Client: Which surface of the target does the binder cover?

Consultant: A helical stretch of a 4-oxalocrotonate tautomerase domain-containing protein from Acinetobacter, where charged and polar side chains mix with small hydrophobic patches. The binding effects here, like the structures, are predictions from modelled interfaces rather than measurements.

Client: The target sequence is: MLKVSICECRTRKEELEKALTNQIAELVNKFEIETGVNVRDIYLNFTDVSEIDRPDKYVFTSVTVRTLESD

The starting antibody Fv is: VH: EVQLQESGAELVRPGTSVKMSCKAAGYLFTYYTMGWVKQRPGHGLEWIGDIDPANGKINYNEKFKGKATLTADTSSSTAYMQLSSLTSEDSALYYCARGLFYDPGSFAYWGQGTLVTVSA VL: DIVMTQSPASLSASVGETVTITCRASENVKSELTWYQQKQGKSPQLLVYNAYFLQEGVPSRFSGSGSGTQFSLKINSLQPEDFGSYYCQHDDSEPYTFGTGTKLEIK

This is the structural model for those sequences.
């Protein structure tokens, strides 16, 4: 059950997106300046931990980074 | 680490101009907007404007249009601000400040400040 | 221009206390609210952006809240290094404007 309104959920989601983007940009910038290696992609992995007869639930588990100079 | 190194203090006469610099290090210079902020005792902090070094786009606080001119040199990773037609009201500490990637108006890193003193 | 008003203007507190500083915007700035700390003789440092999110390296005893026109910065269990001046700032629209400041002093 939602703890906040649908409108507030949408606003909070946008705030989360901005925060994630800002933090990822800082980390990627630092990596690229220090190594000289360009980051191509970042993948965020979530695992389904849903239970029968309960609302669906996913949990964040890992990040995968792809660079142009690595496999 | 991110570092913003500003040019040294300036003692100047009314009616002249001054150009100060902000050398950026520790990040990709064109990746982030550079802002400038004025601080005077009793007047708090005032946003002057910002420049996007990637494309040269500048936003000025209307209060500082005609007073401040912002430029950036990507080859030296240096932002500049020129103040023209100086008066005693321009005596202040001037900071360069780097915004966040998605929130360029939220200043994550600051220079040490350039003190400008306008004296007859 | 959007006027940012902070309360209180000054505040005395002891180490270990919890304090709250407020910031009011004259117009709705959504969640585009940033908090800075400035120690005497030093440059401002970013504490909180988008009203809620801590900048890297900021201790978790700091927290931000609010939206629209009313915002708060809370500092739990004050430490000696937390004394100084605090400023809010909006970047919802140009010109960006800063709050009037709150000076936090040791009691």
């Amino acid at each position: 059950m939602l703890k906040v309104s649908i409108c507030e959920c949408r606003t909070r989601k946008e705030e989360l997106e901005k925060a994630l983007t800002n933090q990822i940009a800082e980390l990627v910038n630092k990596f690229e300046i220090e190594t000289g290696v360009n980051v191509r992609d970042i993948y965020l992995n979530f695992t389904d931990v849903s239970e029968i007869d309960r609302p669906d639930k996913y949990v964040f588990t890992s990040v995968t980074v792809r660079t142009l100079e690595s496999d | 680490e991110v570092q913003l190194q500003e040019s040294g203090a300036e003692l100047v006469r009314p009616g002249t101009s001054v150009k100060m610099s902000c050398k950026a290090a520790g990040y990709l210079f064109t990746y982030y907007t550079m802002g400038w902020v004025k601080q005077r005792p009793g007047h708090g902090l005032e946003w002057i404007g910002d420049i996007d070094p990637a494309n040269g786009k500048i936003n000025y606080n209307e209060k500082f249009k005609g007073k401040a001119t912002l430029t950036a040199d990507t080859s030296s990773s240096t932002a500049y601000m020129q103040l023209s037609s100086l008066t005693s009201e321009d005596s202040a500490l001037y900071y360069c400040a780097r915004g966040l990637f998605y929130d360029p108006g939220s200043f994550a890193y600051w220079g040490q400040g350039t003190l400008v003193t306008v004296s007859a | 221009d959007i006027v940012m008003t902070q309360s209180p203007a000054s505040l005395s507190a002891s180490v270990g206390e919890t304090v709250t500083i407020t910031c009011r915007a004259s117009e709705n700035v959504k969640s585009e609210l940033t908090w800075y700390q400035q120690k005497q003789g030093k440059s401002p440092q970013l504490l909180v952006y988008n009203a809620y999110f801590l900048q890297e390296g900021v201790p978790s005893r700091f927290s931000g809240s609010g939206s629209g026109t009313q915002f708060s910065l809370k500092i739990n269990s004050l430490q000696p290094e937390d004394f100084g001046s605090y400023y809010c700032q909006h970047d919802d629209s140009e010109p960006y404007t800063f709050g009037t400041g709150t000076k936090l002093e040791i009691k």

Consultant: Numbering is sequential along each chain. HC and LC mark the antibody's heavy and light chains, and residues without either label are the target's. Each design is compared with the reference, the best so far, initially the starting Fv.

Client: What about leucine in place of LC Tyr49, in the framework?

Consultant: The starting Fv has no reliable pose, so the tyrosine has no known partners. Predicted binding is unchanged. The pose stays uncertain, and the reference stands.

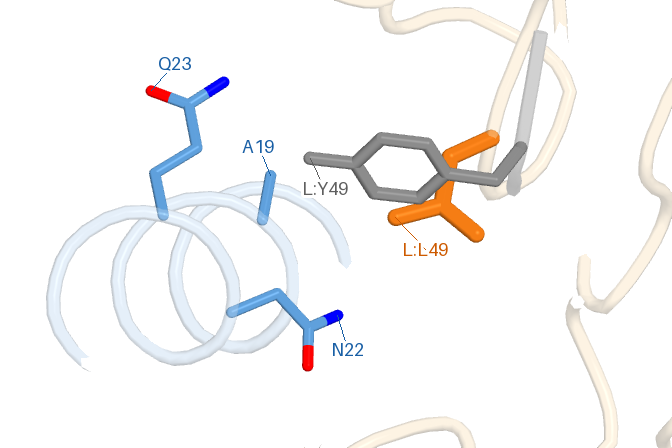
Leucine in place of LC Tyr49 near target Ala19, Asn22 and Gln23, with the old side chain gray, the new one orange and target residues blue. Here and below, any dashes link polar atoms that lie close in one sampled model; only those that persist from model to model count as bonds in the text.

Client: And lysine in place of LC Tyr49, with asparagine in place of HC Tyr102 in CDR-H3?

Consultant: Neither tyrosine has contacts we can trust. This design ranks worse and is dropped. With the complex still unsettled, no contacts explain why.

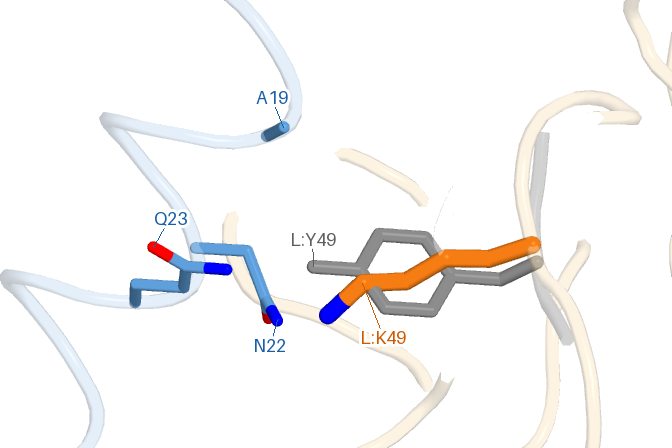
Lysine in place of LC Tyr49, with target Ala19, Asn22 and Gln23.

Client: Suppose we put valine in place of HC Tyr102.

Consultant: The tyrosine's partners are again unknown. Predicted binding is improved, making this the reference. A credible pose appears, with the valine lying against Lys18 and Thr21 and its backbone hydrogen-bonding to Asn22. A compact hydrophobic side chain probably lets the loop sit close to the helix.

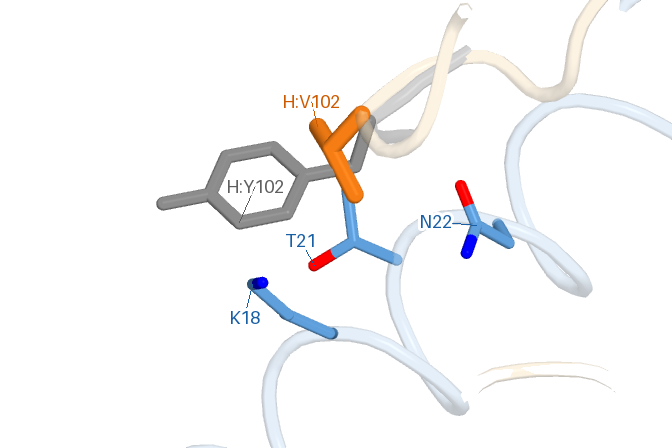
Valine in place of HC Tyr102, with target Lys18, Thr21 and Asn22.

Client: How about tryptophan in place of HC Leu28 and arginine in place of LC Tyr52?

Consultant: The leucine, in CDR-H1, rests on Asn29 and Ile33, with a backbone hydrogen bond to Asn29. The tyrosine, in CDR-L2, only grazes Glu15. The pair is expected to help, and both carry forward. Tryptophan keeps the leucine's contacts and adds packing and a hydrogen bond with Glu32. Arginine forms a salt bridge with Glu15 and leans on Arg12, despite their like charges. Either substitution could supply the gain.

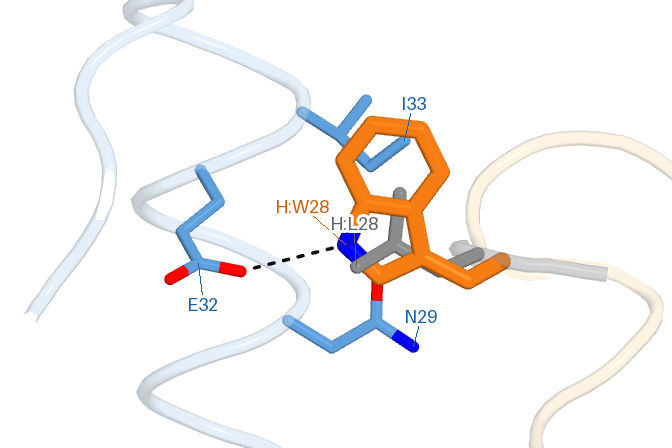
Tryptophan in place of HC Leu28, with target Asn29, Glu32 and Ile33.

Client: What does isoleucine in place of HC Leu100 do?

Consultant: That CDR-H3 leucine sits against Asn22. The design ranks far worse and is discarded. The model no longer places the antibody reliably. Isoleucine branches closer to the backbone than leucine, which may disturb the loop's shape.

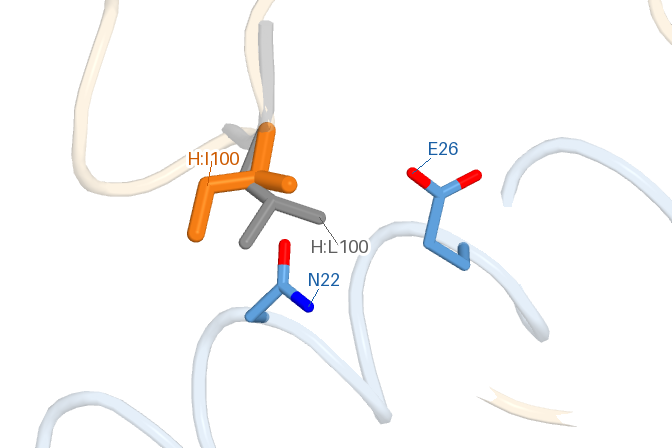
Isoleucine in place of HC Leu100, with target Asn22 and Glu26.

Client: Take glutamine in place of HC Leu100, asparagine in place of HC Asp103 and isoleucine in place of LC Ser31.

Consultant: The leucine contacts Asn22. The aspartate, also in CDR-H3, forms a salt bridge with Lys18 and a hydrogen bond with Asn22. The serine, in CDR-L1, touches and hydrogen-bonds to Glu15. Predicted binding is reduced, so none is kept. Glutamine still meets Asn22 and asparagine still bonds to it, but the salt bridge is gone, and isoleucine touches Glu15 without a hydrogen bond. Those polar losses may contribute, though the substitutions cannot be separated.

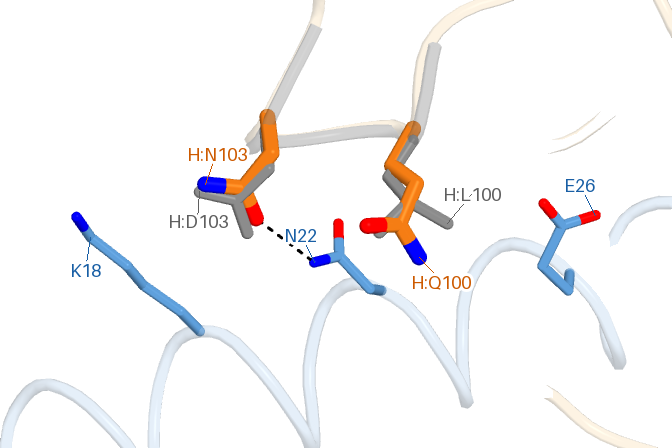
Asparagine in place of HC Asp103 and glutamine in place of HC Leu100, with target Lys18, Asn22 and Glu26.

Client: What about leucine in place of LC Asn50 and tyrosine in place of LC Phe53?

Consultant: Both are in CDR-L2, where the asparagine skims Lys18 and Asn22 and the phenylalanine covers Glu15 and Ala19. This design ranks better and becomes the reference. Leucine settles against Lys18 and Ala19, and tyrosine keeps the old ring's partners. The added hydrophobic contact is a plausible cause, although it is not tested alone. The gain comes even as HC Asp103 loses its salt bridge with Lys18.

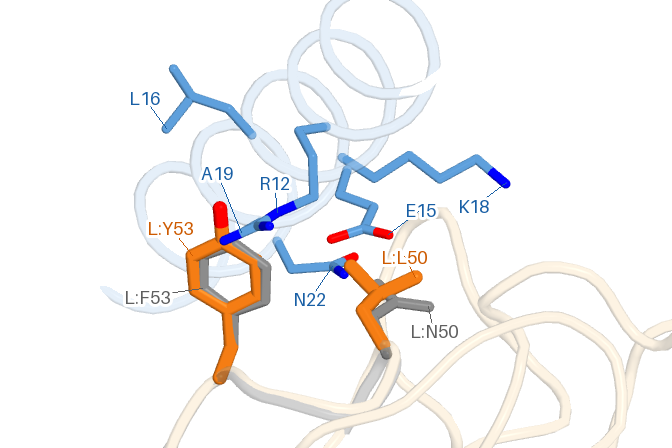
Tyrosine in place of LC Phe53 and leucine in place of LC Asn50, with target Glu15, Lys18, Ala19 and Asn22.

Client: And phenylalanine in place of both HC Tyr27 and HC Val102?

Consultant: The tyrosine, in CDR-H1, brushes Asn29 and Ile33. The valine packs against Lys18 and Thr21, its backbone bonded to Asn22. The combination is expected to hurt badly and is set aside. Both phenylalanines keep the same partners, so the contacts don't explain it. A ring may be too bulky where the valine sits.

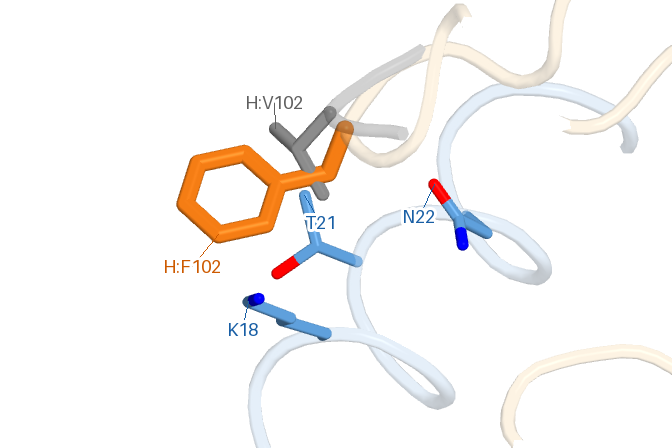
Phenylalanine in place of HC Val102, with target Lys18, Thr21 and Asn22.

Client: How does leucine in place of LC Tyr53 fare?

Consultant: The tyrosine lies over Glu15 and Ala19. With leucine, predicted binding is reduced, so tyrosine stays. Leucine hardly reaches either residue. LC Ser31 also stops packing against Glu15, and LC Tyr49 loses its contact with Ala19 and its hydrogen bond to Gln23. The broad ring seems to help seat its neighbours.

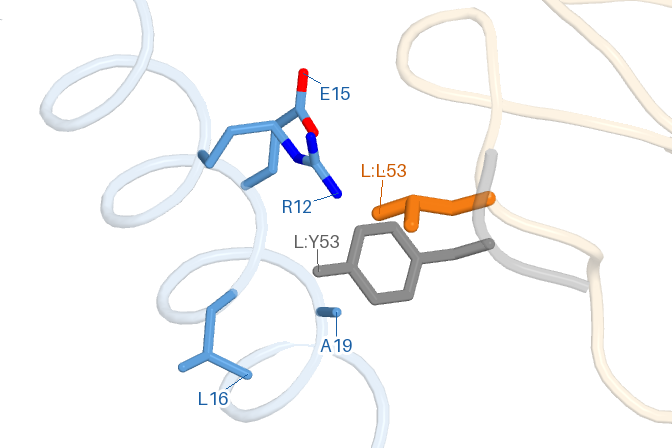
Leucine in place of LC Tyr53, with target Arg12, Glu15, Leu16 and Ala19.

Client: Consider leucine in place of HC Val102, glutamate in place of HC Asp103 and leucine in place of HC Tyr109.

Consultant: In this CDR-H3 trio, the valine meets Lys18, Thr21 and Asn22, the aspartate hydrogen-bonds to Asn22, and the tyrosine just reaches Glu26. The design ranks far worse, leaving the reference as it is. HC Leu102 keeps the valine's contacts, but glutamate loses the hydrogen bond and only skims Lys18 and Asn22. HC Leu109 makes no lasting contact. Longer side chains may fit the loop's tip poorly, but no single substitution can be blamed.

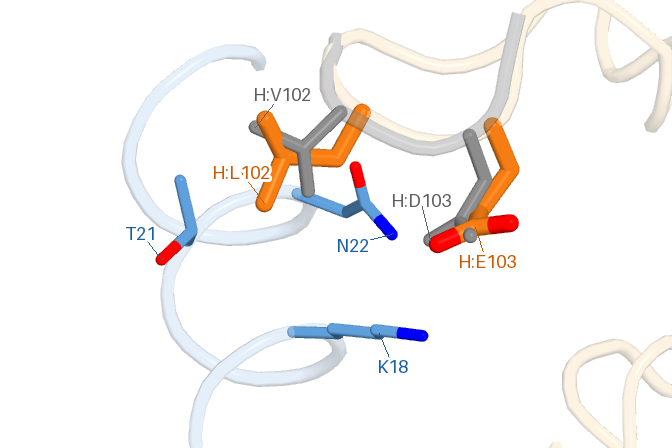
Leucine in place of HC Val102 and glutamate in place of HC Asp103, with target Lys18, Thr21 and Asn22.

Client: What of phenylalanine in place of HC Val102 with proline in place of LC Leu50?

Consultant: The valine touches Lys18, Thr21 and Asn22, and the leucine Lys18 and Ala19. Predicted binding is sharply reduced, and neither is adopted. No dependable pose remains. The ring may crowd the helix, while proline could distort CDR-L2.

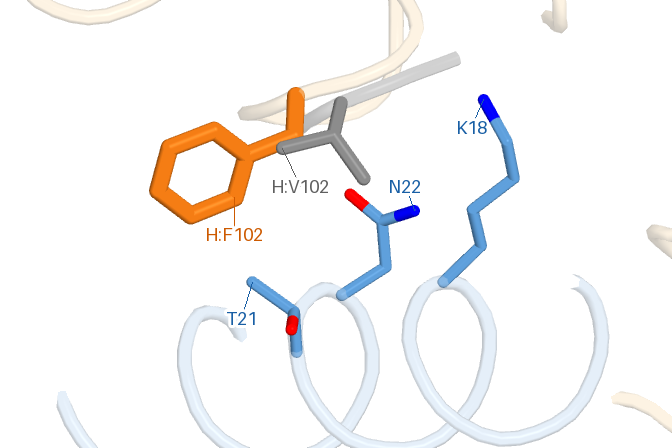
Phenylalanine in place of HC Val102, with target Lys18, Thr21 and Asn22.

Client: And glutamine in place of HC Asp103, with methionine in place of LC Tyr53?

Consultant: The aspartate bonds to Asn22, and the tyrosine covers Glu15 and Ala19. These substitutions are expected to hurt, so we keep the reference. The new residues preserve those contacts, leaving the cause unclear. Flexible side chains may hold them less firmly.

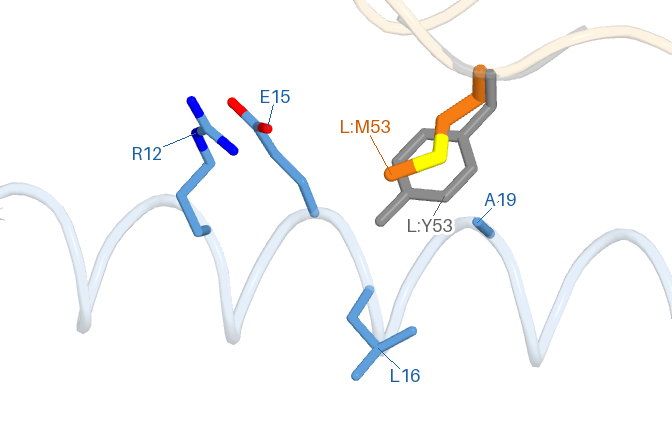
Methionine in place of LC Tyr53, with target Arg12, Glu15, Leu16 and Ala19.

Client: What happens with phenylalanine in place of HC Gly26?

Consultant: This CDR-H1 glycine has only glancing contact with Asn29 and Ile33. The design ranks about the same and is not taken up. The ring's contact is just as faint, suggesting it stays at the rim of the interface.

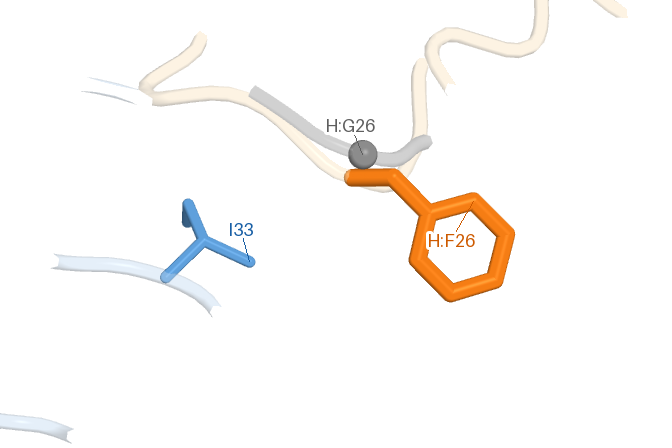
Phenylalanine in place of HC Gly26, with target Ile33.

Client: And tyrosine in place of HC Phe101?

Consultant: The phenylalanine, in CDR-H3, rests on Thr21 and Ala25, with a backbone hydrogen bond to Asn22. Predicted binding is unchanged, so phenylalanine remains. Tyrosine makes the same contacts, and its hydroxyl apparently adds nothing.

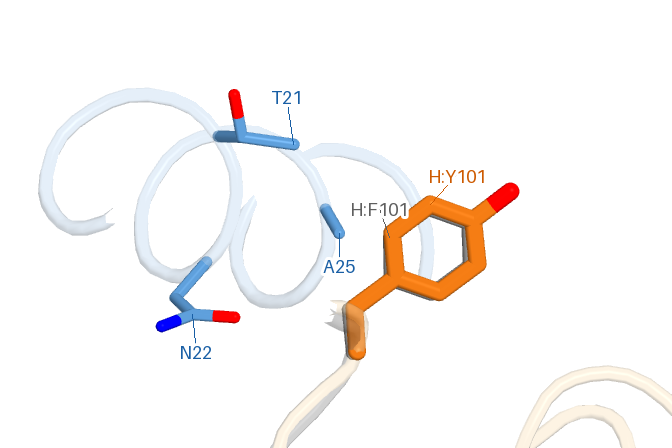
Tyrosine in place of HC Phe101, with target Thr21, Asn22 and Ala25.

Client: How about phenylalanine in place of HC Tyr27 by itself?

Consultant: The tyrosine grazes Asn29 and Ile33. This is expected to make little difference, and the reference holds. Phenylalanine grazes the same residues. That points to HC Phe102 as the likely source of the large drop when the two were combined.

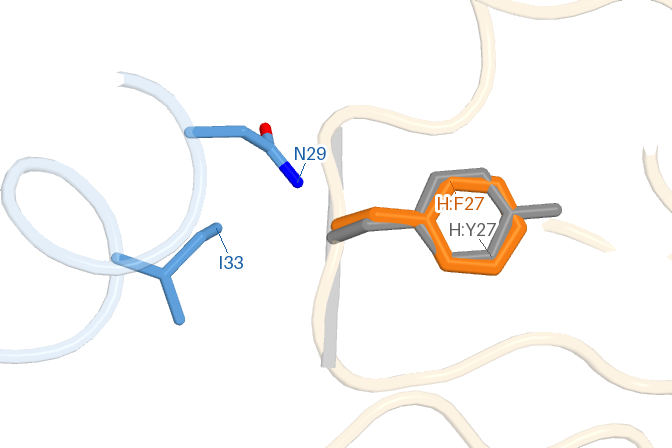
Phenylalanine in place of HC Tyr27, with target Asn29 and Ile33.

Client: Suppose we put leucine in place of HC Phe101 and tryptophan in place of LC Tyr49.

Consultant: The phenylalanine spans Thr21 and Ala25, its backbone bonded to Asn22. The tyrosine touches Ala19 and hydrogen-bonds to Gln23. The design ranks worse and is not retained. Leucine keeps Ala25 and the backbone bond but loses Thr21. Tryptophan lies against Ala19, Asn22 and Gln23 without the hydrogen bond. Meanwhile, LC Arg52 stops packing against Arg12, and LC Tyr53 against Glu15. The smaller leucine or a light chain shifted by tryptophan could be responsible.

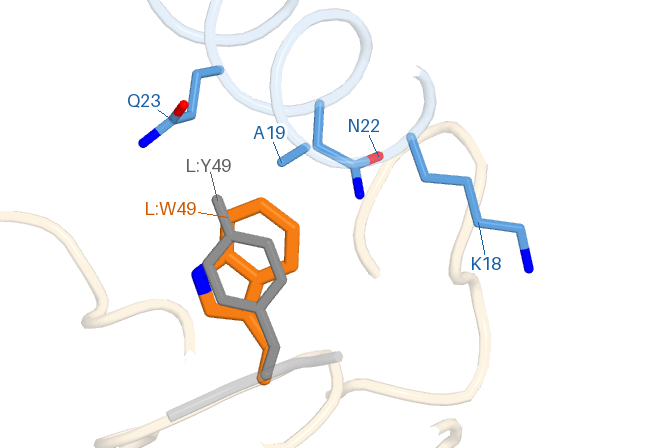
Tryptophan in place of LC Tyr49, with target Lys18, Ala19, Asn22 and Gln23.

Client: What about phenylalanine in place of HC Gly26, aspartate in place of HC Tyr31 and threonine in place of HC Asp103?

Consultant: The glycine skims Asn29 and Ile33, the CDR-H1 tyrosine brushes Asn29, and the aspartate hydrogen-bonds to Asn22. Predicted binding is improved, and all three enter the reference. HC Asp31 hydrogen-bonds to Asn29, HC Thr103 keeps the Asn22 bond while packing against Lys18, and LC Tyr49 gains contact with Asn22. HC Phe26 only grazes Ile33 and was neutral alone, so the other two are likelier contributors.

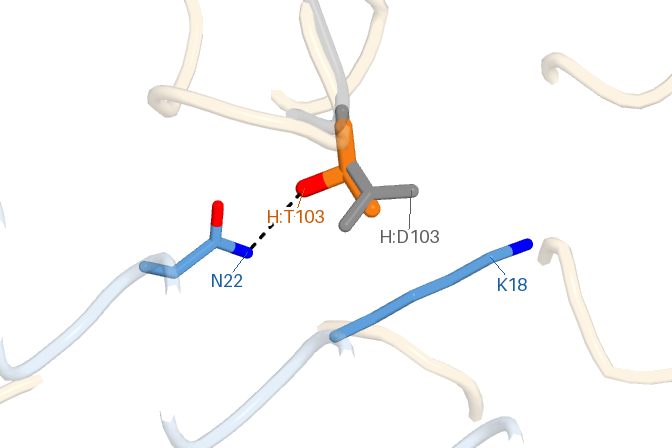
Threonine in place of HC Asp103, with target Lys18 and Asn22.

Client: Which design is best overall?

Consultant: That one, which ranks far better than the start and has a confidently modelled interface. Its sequence is: VH: EVQLQESGAELVRPGTSVKMSCKAAFYWFTDYTMGWVKQRPGHGLEWIGDIDPANGKINYNEKFKGKATLTADTSSSTAYMQLSSLTSEDSALYYCARGLFVTPGSFAYWGQGTLVTVSA VL: DIVMTQSPASLSASVGETVTITCRASENVKSELTWYQQKQGKSPQLLVYLARYLQEGVPSRFSGSGSGTQFSLKINSLQPEDFGSYYCQHDDSEPYTFGTGTKLEIK

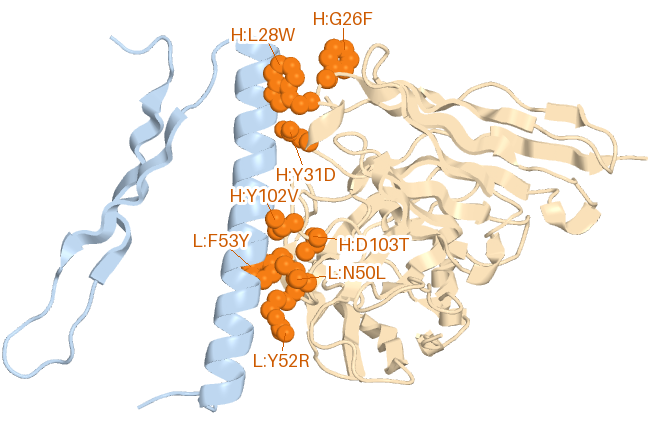
The whole final complex, with the target pale blue, the binder pale orange and side chains that differ from the start as orange spheres.

Client: So what does this target want from a binder?

Consultant: The predictions favor a CDR-H3 fitted closely around Asn22: leucine at HC 100, an aromatic ring at HC 101 over Thr21 and Ala25, compact valine at HC 102, and a short hydrogen-bonding residue such as threonine at HC 103. HC Arg98 adds a salt bridge with Glu26.

At one end, they favor HC Trp28 across Asn29, Glu32 and Ile33, with HC Asp31 bonding to Asn29. At the other, hydrophobic LC Leu50 and the rings of LC Tyr49 and LC Tyr53 surround Ala19, with LC Tyr49 also bonding to Gln23. LC Arg52 and LC Ser31 give Glu15 polar partners, and LC Glu32 pairs with Lys18. Several of these choices were tested only in combination, and HC Arg98 and LC Glu32 were never varied.

The predictions argue against isoleucine at HC 100, large rings at HC 102 and leucine at LC 53. Less certainly, they disfavor longer side chains at HC 103, proline at LC 50, tryptophan at LC 49 and methionine at LC 53.